Engineer: The target is a SnoaL-like domain-containing protein from Pseudomonadota.

Target sequence: MTLPAPIETYFTAEAPQEGPRFAAAFAPEAIVHDEGKSHRGPAEIEAWWKAAKAKYRHRAEPLEVTEARGKTVVRARVSGHFPGSPAMLTFTFGLSGDRITDLRIGG

Starting nanobody: QLQLVESGGGLVQAGGSMRLSCAASGFIRNYPMGWHRQAPGKQRELVAKILFALTIYDDSVKGRFTISRDNTKNTVYLQMNSLKVEDTAVYYCAAVRGSGGDNYAYWGQGTQVTVSS

This is the structural model for those sequences.
Amino acid sequence: MTLPAPIETYFTAEAPQEGPRFAAAFAPEAIVHDEGKSHRGPAEIEAWWKAAKAKYRHRAEPLEVTEARGKTVVRARVSGHFPGSPAMLTFTFGLSGDRITDLRIGG
Amino acid sequence: QLQLVESGGGLVQAGGSMRLSCAASGFIRNYPMGWHRQAPGKQRELVAKILFALTIYDDSVKGRFTISRDNTKNTVYLQMNSLKVEDTAVYYCAAVRGSGGDNYAYWGQGTQVTVSS
């Protein structure tokens, strides 16, 4: 099972200077749902990503990729500076063409 | 800037085994790493790719070849078992990012694998 290119970009970006590369994986109308909040559009999504990296210094290691109900579902081990690390999280991606349109992160 | 150096190639009898190594000059943790091969007169083709714990293989090598990586040594391996004459090729290590915002790829010089009957 291969990762679609924008999802591969999502997981391989780590340093803050990769923010433009990270943001480029998202469609202009994309929405990220994380921690009960929504982040709309590449600029807000990039800001959310940078803030999360600074706060948690986290790394996500994809372990399993499946497809369900038209979504790409990735189970990843996430480690970092937060209670309960490492945690298994589920990343549910909606795609249109080669861009992410929706992302929901949950346990 | 990232340099990749392959080793472990050579001559092997059909049915035999061989392990290729690819040493990187820097950290490879976040790069999709892969092995490609090119037989005489053919296009270079993907053999195996690894990104974190996720692996893919060309159908012709599934069950016979295993890709792995050791991030502490910045090294990628290709274990090749049950080798066939058609596996004869120059094998290249690559660090190739997907099509998203990634604009670069790194290739090794290649190592010859020759499988004799």
């Amino acid at each position: 099972m291969t990762l679609p290119a924008p999802i591969e970009t999502y997981f391989t970006a780590e340093a803050p200077q990769e923010g433009p590369r990270f943001a480029a994986a998202f469609a202009p109308e994309a929405i990220v749902h994380d921690e009960g909040k929504s982040h709309r559009g590449p600029a807000e999504i990039e800001a959310w990503w940078k803030a999360a990296k600074a706060k948690y210094r986290h790394r996500a290691e994809p372990l399993e990729v499946t497809e369900a109900r038209g979504k790409t579902v990735v189970r990843a081990r996430v480690s970092g500076h937060f209670p309960g690390s490492p945690a298994m999280l589920t990343f549910t991606f909606g795609l249109s063409g080669d861009r992410i349109t929706d992302l929901r992160i949950g346990g | 800037q990232l340099q990749l150096v392959e080793s472990g190639g050579g001559l092997v009898q059909a049915g035999g085994s061989m392990r290729l190594s690819c040493a990187a000059s820097g950290f490879i943790r976040n790069y999709p790493m892969g092995w490609h091969r090119q037989a005489p007169g053919k296009q270079r083709e993907l053999v195996a790719k690894i990104l974190f714990a996720l692996t893919i293989y060309d159908d012709s090598v599934k069950g016979r070849f295993t890709i792995s990586r050791d991030n502490t040594k910045n090294t990628v391996y290709l274990q090749m078992n049950s080798l066939k004459v058609e596996d004869t090729a120059v094998y290249y290590c690559a660090a190739v990012r997907g099509s998203g915002g990634d604009n670069y790829a790194y290739w090794g010089q290649g190592t010859q694998v020759t499988v004799s009957s």

Analyst: All structures and binding outcomes here are computed predictions, not laboratory measurements.

Engineer: The first trial changes the binder's leucine 54 to phenylalanine, in CDR2. What happens?

Analyst: It is predicted to impair binding. Leu54 rests against the target's Leu3, Pro62, Leu63 and Val65. Phenylalanine is also hydrophobic, but this variant cannot be placed reliably on the target, so the contacts offer no explanation.

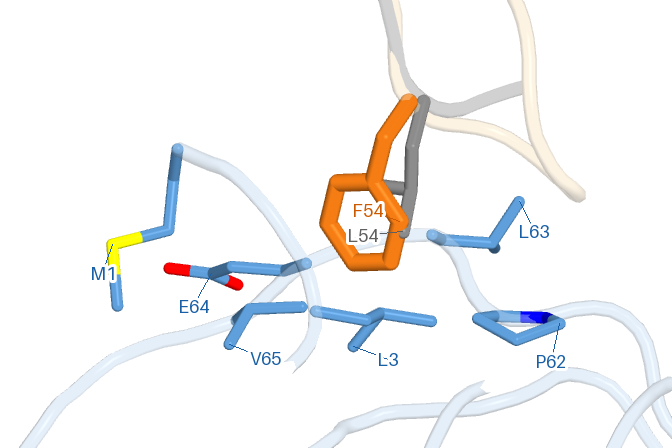
Leucine 54 to phenylalanine, overlaid on the earlier pose, with the old side chain gray, the new one orange and target residues, including Leu3, Pro62 and Val65, blue. Throughout, dashed lines are the polar contacts of just the one model drawn; the text follows the consensus of the predictions, so the two can differ.

Engineer: What about phenylalanine 52 to tyrosine and threonine 55 to methionine in CDR2, with arginine 97 to glutamine in CDR3?

Analyst: Predicted affinity is lower, and the pose is uncertain. In the start, Phe52 lies against the target's Glu61 and Pro62, Thr55 grazes its Met1, and Arg97 sits near its Arg21. Tyrosine's hydroxyl may be awkward to bury, but no mutation is isolated here.

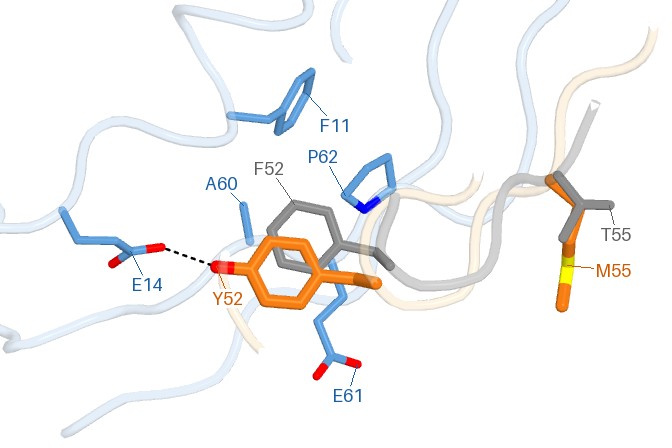
Phenylalanine 52 to tyrosine and threonine 55 to methionine, with target Phe11, Glu61 and Pro62.

Engineer: And leucine 54 to proline, arginine 97 to aspartate and glycine 100 to alanine?

Analyst: That combination is predicted to be deleterious, with no dependable pose. Proline restricts the backbone and could give up leucine's hydrophobic contacts. The charge reversal at 97 might also matter, as might the methyl added at 100, where glycine only brushes the target's Ala5 and Thr9.

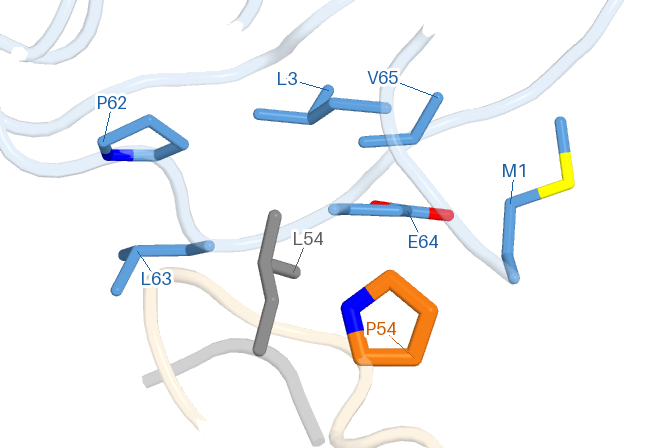
Leucine 54 to proline, overlaid on the earlier pose beside target Leu3, Pro62 and Val65.

Engineer: How does alanine 53 to tryptophan fare in CDR2?

Analyst: It is predicted to bind worse. Ala53 lightly touches the target's Pro62 and Leu63. A large, rigid ring may not fit beside that strand, though the variant's placement is too uncertain to show it.

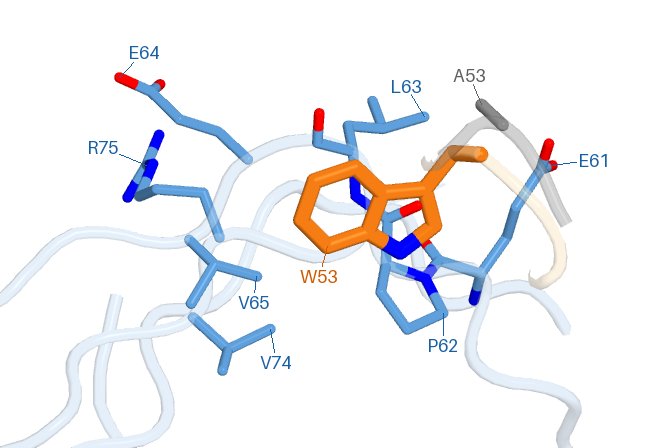
Alanine 53 to tryptophan, overlaid on the earlier pose beside target Pro62 and Leu63.

Engineer: Next is one mutation per loop: asparagine 30 to methionine, leucine 54 to serine and glycine 101 to valine.

Analyst: Together they are predicted to impair binding. Asn30 originally meets the target's Glu14, while Gly101 has no lasting contact. A small, polar serine probably covers the target's hydrophobic patch poorly, but the new contacts are unresolved and the effects cannot be separated.

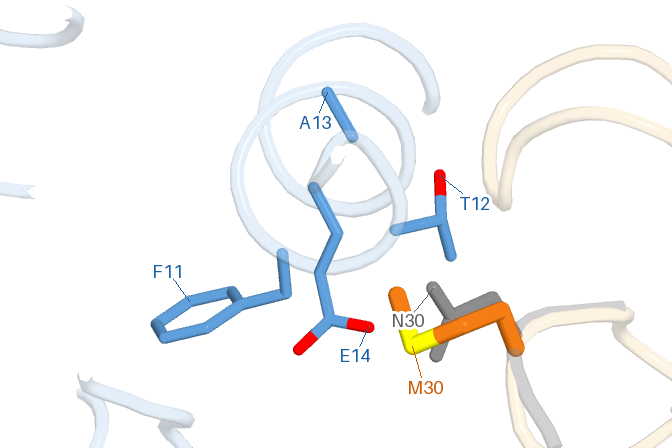
Asparagine 30 to methionine, overlaid on the earlier pose beside target Thr12 and Glu14.

Engineer: What of leucine 54 to tyrosine, arginine 97 to asparagine and serine 99 to isoleucine?

Analyst: Predicted affinity is lower, and no clear binding mode emerges. Tyrosine brings a hydroxyl to a mostly nonpolar patch, asparagine removes a charge, and isoleucine adds bulk where Ser99 skims the target's Ala5. Any of these could contribute.

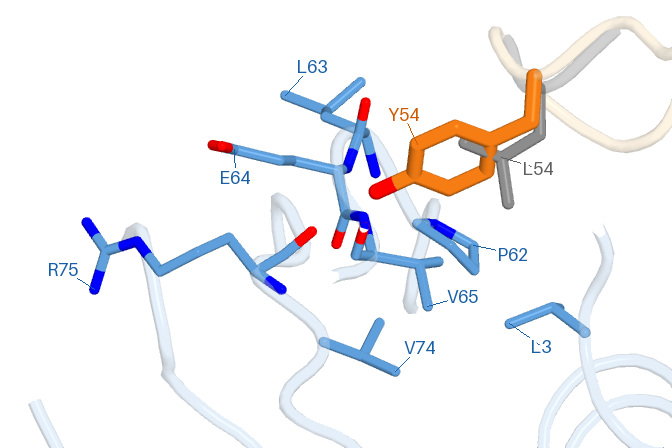
Leucine 54 to tyrosine, overlaid on the earlier pose beside target Leu3, Leu63 and Val65.

Engineer: And valine 96 to glutamate, at the base of CDR3?

Analyst: It is predicted to be deleterious. Val96 makes no consistent target contact and the variant has no reliable pose, so contacts do not explain this. Valine may help support the loop.

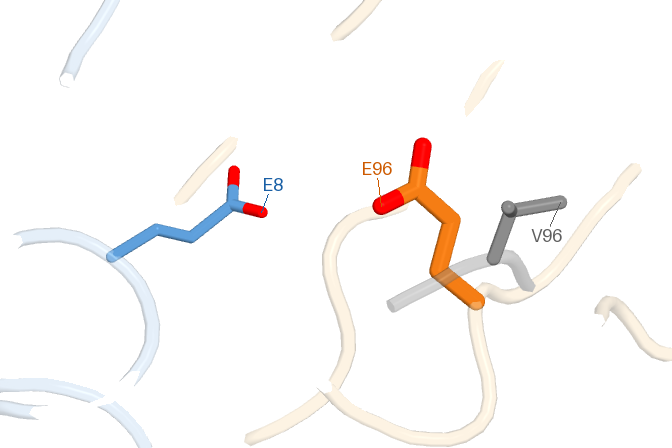
Valine 96 to glutamate, overlaid on the earlier pose with target Glu8.

Engineer: What does arginine 97 to serine do alone?

Analyst: The variant is predicted to bind worse, and its position on the target is unclear. Arg97 is close to the target's Arg21, so removing a like charge might look helpful. The result suggests that arginine contributes something outweighing that repulsion.

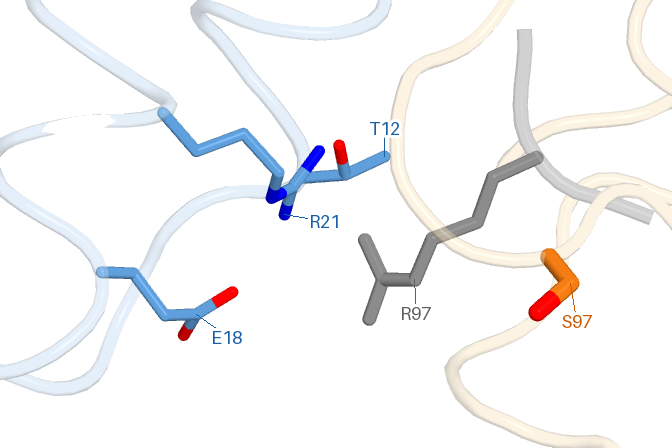
Arginine 97 to serine, with target Thr12, Glu18 and Arg21.

Engineer: How about arginine 29 to lysine and asparagine 30 to tyrosine in CDR1, plus leucine 51 to lysine in CDR2?

Analyst: This set is predicted to impair binding, so the start remains the current lead. There, Arg29 leans on the target's Arg59, Asn30 on its Glu14, and Leu51 on its Glu8 and Thr12. Burying a lysine at 51 could be costly, but without a trustworthy pose the cause stays open.

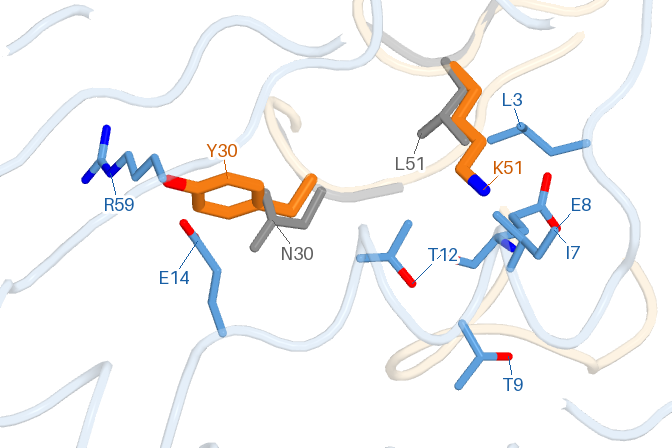
Asparagine 30 to tyrosine and leucine 51 to lysine, overlaid on the earlier pose beside target Glu8, Thr12 and Glu14.

Engineer: And proline 32 to arginine, in CDR1?

Analyst: Predicted affinity is far higher, and this becomes the current lead. Proline merely rests on the target's Glu8, whereas arginine forms a salt bridge with that helix residue, taking over from the binder's Lys49.

The surroundings shift too. The binder's Arg29 gains a salt bridge to target Glu14 and a hydrogen bond to the backbone of target Ala60, while Asn30 settles against target Thr12. Leu51 loses target Thr12, and Phe52 loses target Glu61. The new charge pair plausibly anchors CDR1 so that its neighbours can engage.

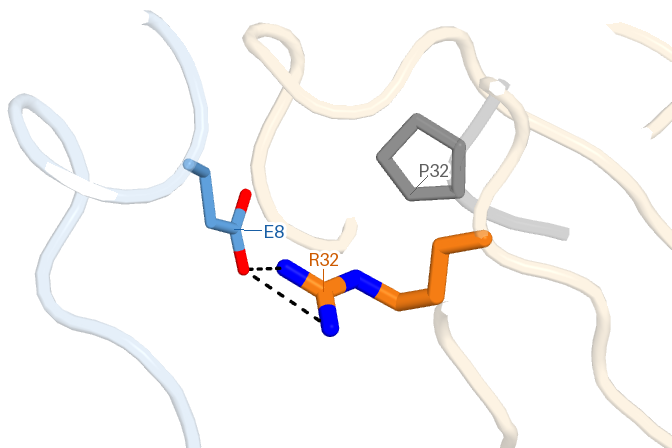
Proline 32 to arginine, with target Glu8.

Engineer: With Arg32 in place, what does serine 99 to glycine do in CDR3?

Analyst: It is predicted to be beneficial and is carried forward. Serine only grazes the target's Glu8, Thr9 and Arg21, but glycine's backbone hydrogen-bonds to that Glu8. The binder's Arg97 also comes against target Arg21, while Asn30 leaves target Glu14. Losing the side chain probably lets the loop approach the helix more closely.

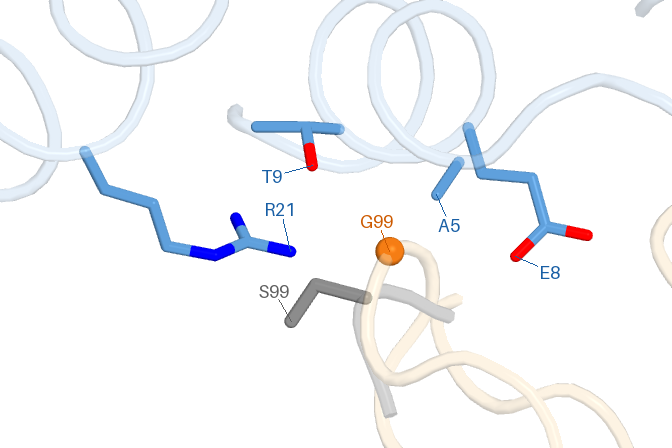
Serine 99 to glycine, with target Ala5, Glu8, Thr9 and Arg21.

Engineer: Next door, what about glycine 98 to aspartate?

Analyst: It is predicted to bind far worse than the current lead. Gly98 hydrogen-bonds through its backbone to the target's Thr12 and Arg21, and aspartate keeps only a faint touch on the latter, despite their opposite charges. Arg97 also loses its packing there. A new hydrogen bond from Asn30 to target Glu14 apparently cannot compensate.

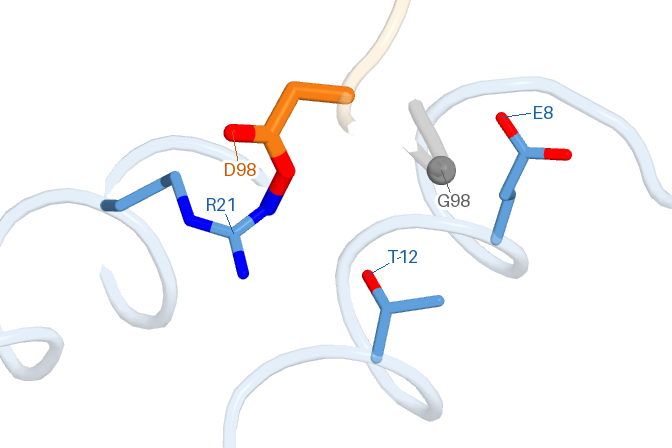
Glycine 98 to aspartate, with target Glu8, Thr12 and Arg21.

Engineer: And glycine 98 to tyrosine?

Analyst: That is predicted to be strongly deleterious. Tyrosine lies against the target's Thr12, but the backbone hydrogen bonds disappear. Although Leu54 picks up target Pro62, Arg29 loses its bonds to target Glu14 and Ala60, and Asn30 loses target Thr12. Both replacements suggest that a side chain at 98 prevents the backbone from seating properly.

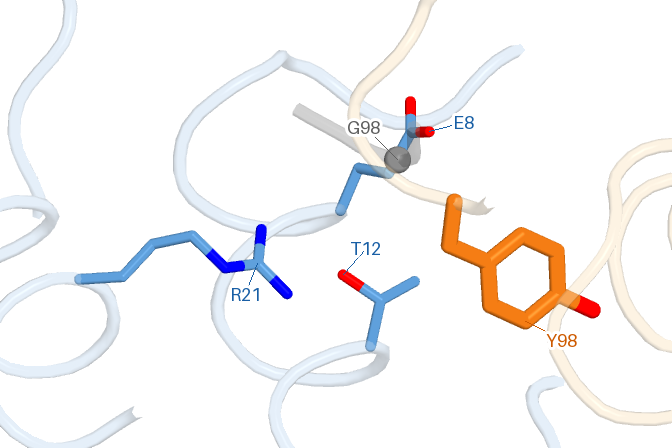
Glycine 98 to tyrosine, with target Glu8, Thr12 and Arg21.

Engineer: In CDR2, what comes of alanine 53 to valine, leucine 54 to phenylalanine and isoleucine 56 to serine?

Analyst: They are predicted to improve binding, and all three join the current lead. Before this trial, Leu54 touches the target's Leu3, Glu64 and Val65. Phe54 keeps those and extends to Pro62 and Leu63 on the same target strand. Val53 retains alanine's contact with target Leu63, and Leu51 regains target Thr12. Ile56 rests on the target's Met1 and Thr2, whereas serine just brushes the latter.

Broader hydrophobic coverage may help, but no single mutation can take the credit. Phe54 alone is predicted to impair binding in the starting design, so its effect seems to depend on the other changes.

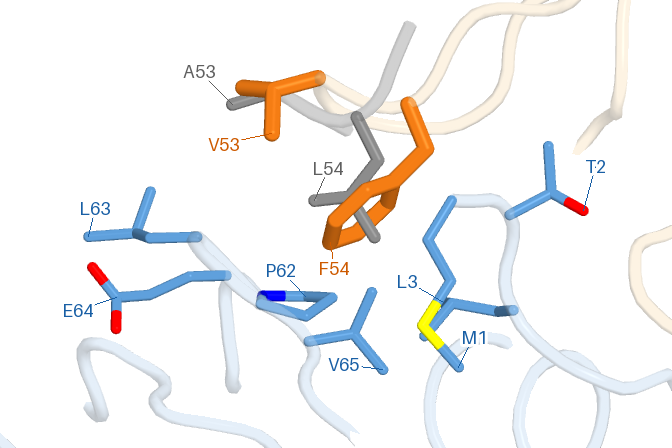
Leucine 54 to phenylalanine and alanine 53 to valine, with target Leu3, Pro62, Leu63, Glu64 and Val65.

Engineer: What about valine 53 to arginine?

Analyst: It is predicted to be neutral, so Val53 stays. Both residues lie against the target's Leu63. Arginine's hydrocarbon stem can presumably stand in for valine, while its charge gains no partner.

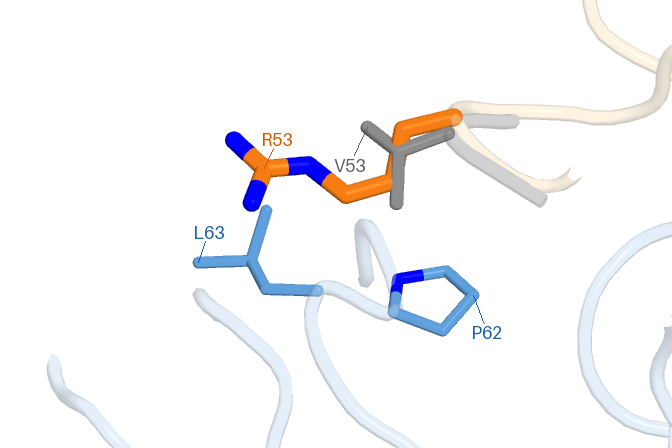
Valine 53 to arginine, with target Pro62 and Leu63.

Engineer: And valine 96 to serine?

Analyst: Predicted affinity is lower. Neither residue steadily touches the target, yet Arg29 loses its hydrogen bond to target Ala60 and Gly98 loses its bond to target Thr12, while Asn30 regains target Glu14. Taken with the glutamate trial, this suggests that valine helps position the loops indirectly.

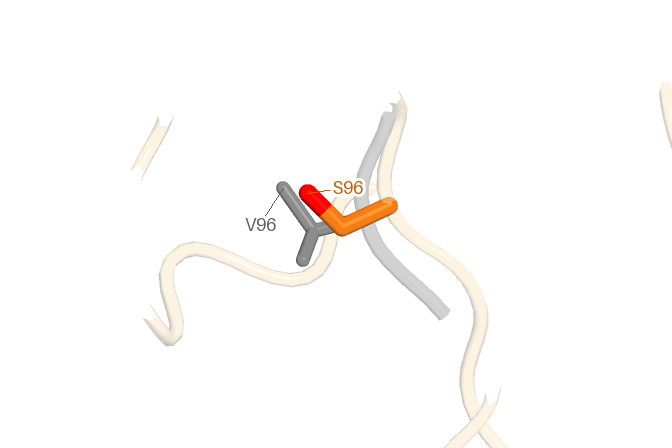
Valine 96 to serine, with no target residue close enough to draw.

Engineer: Which design comes out best overall?

Analyst: The one carrying Arg32, Val53, Phe54, Ser56 and Gly99. It is predicted to bind far better than the start, with a confidently modelled interface.

Its sequence: QLQLVESGGGLVQAGGSMRLSCAASGFIRNYRMGWHRQAPGKQRELVAKILFVFTSYDDSVKGRFTISRDNTKNTVYLQMNSLKVEDTAVYYCAAVRGGGGDNYAYWGQGTQVTVSS

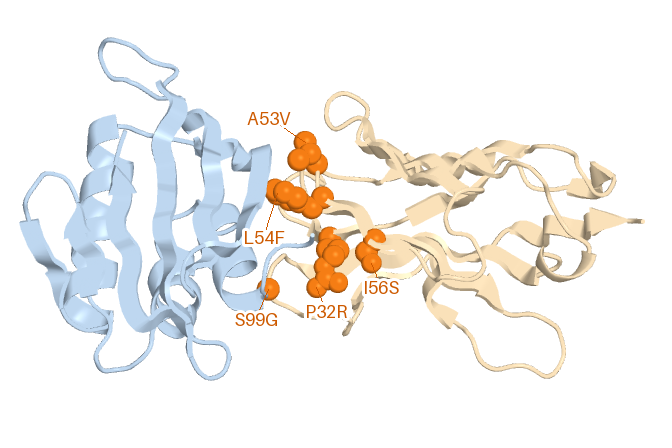
The whole final complex, with the target pale blue, the binder pale orange and side chains that differ from the start as orange spheres.

Engineer: What does this target want from a binder?

Analyst: The predictions favor positive side chains in CDR1, with Arg32 pairing with target Glu8 and Arg29 with target Glu14. In CDR2 they favor hydrophobic coverage: Leu51 on the target's Glu8 and Thr12, Phe52 on its Phe11, Thr12 and Pro62, and, in this background, Phe54 across its Leu3 and the strand from Pro62 to Val65. Binder position 53 accepts valine or arginine.

In CDR3 they favor glycines at 98 and 99, whose backbones bond to the target's helical residues, and Arg97, which in the final design forms a salt bridge with target Glu18 despite the nearby like charge. They argue against side chains at 98, polar replacements for Val96 and, at least in the starting design, tryptophan at 53 or serine at 97.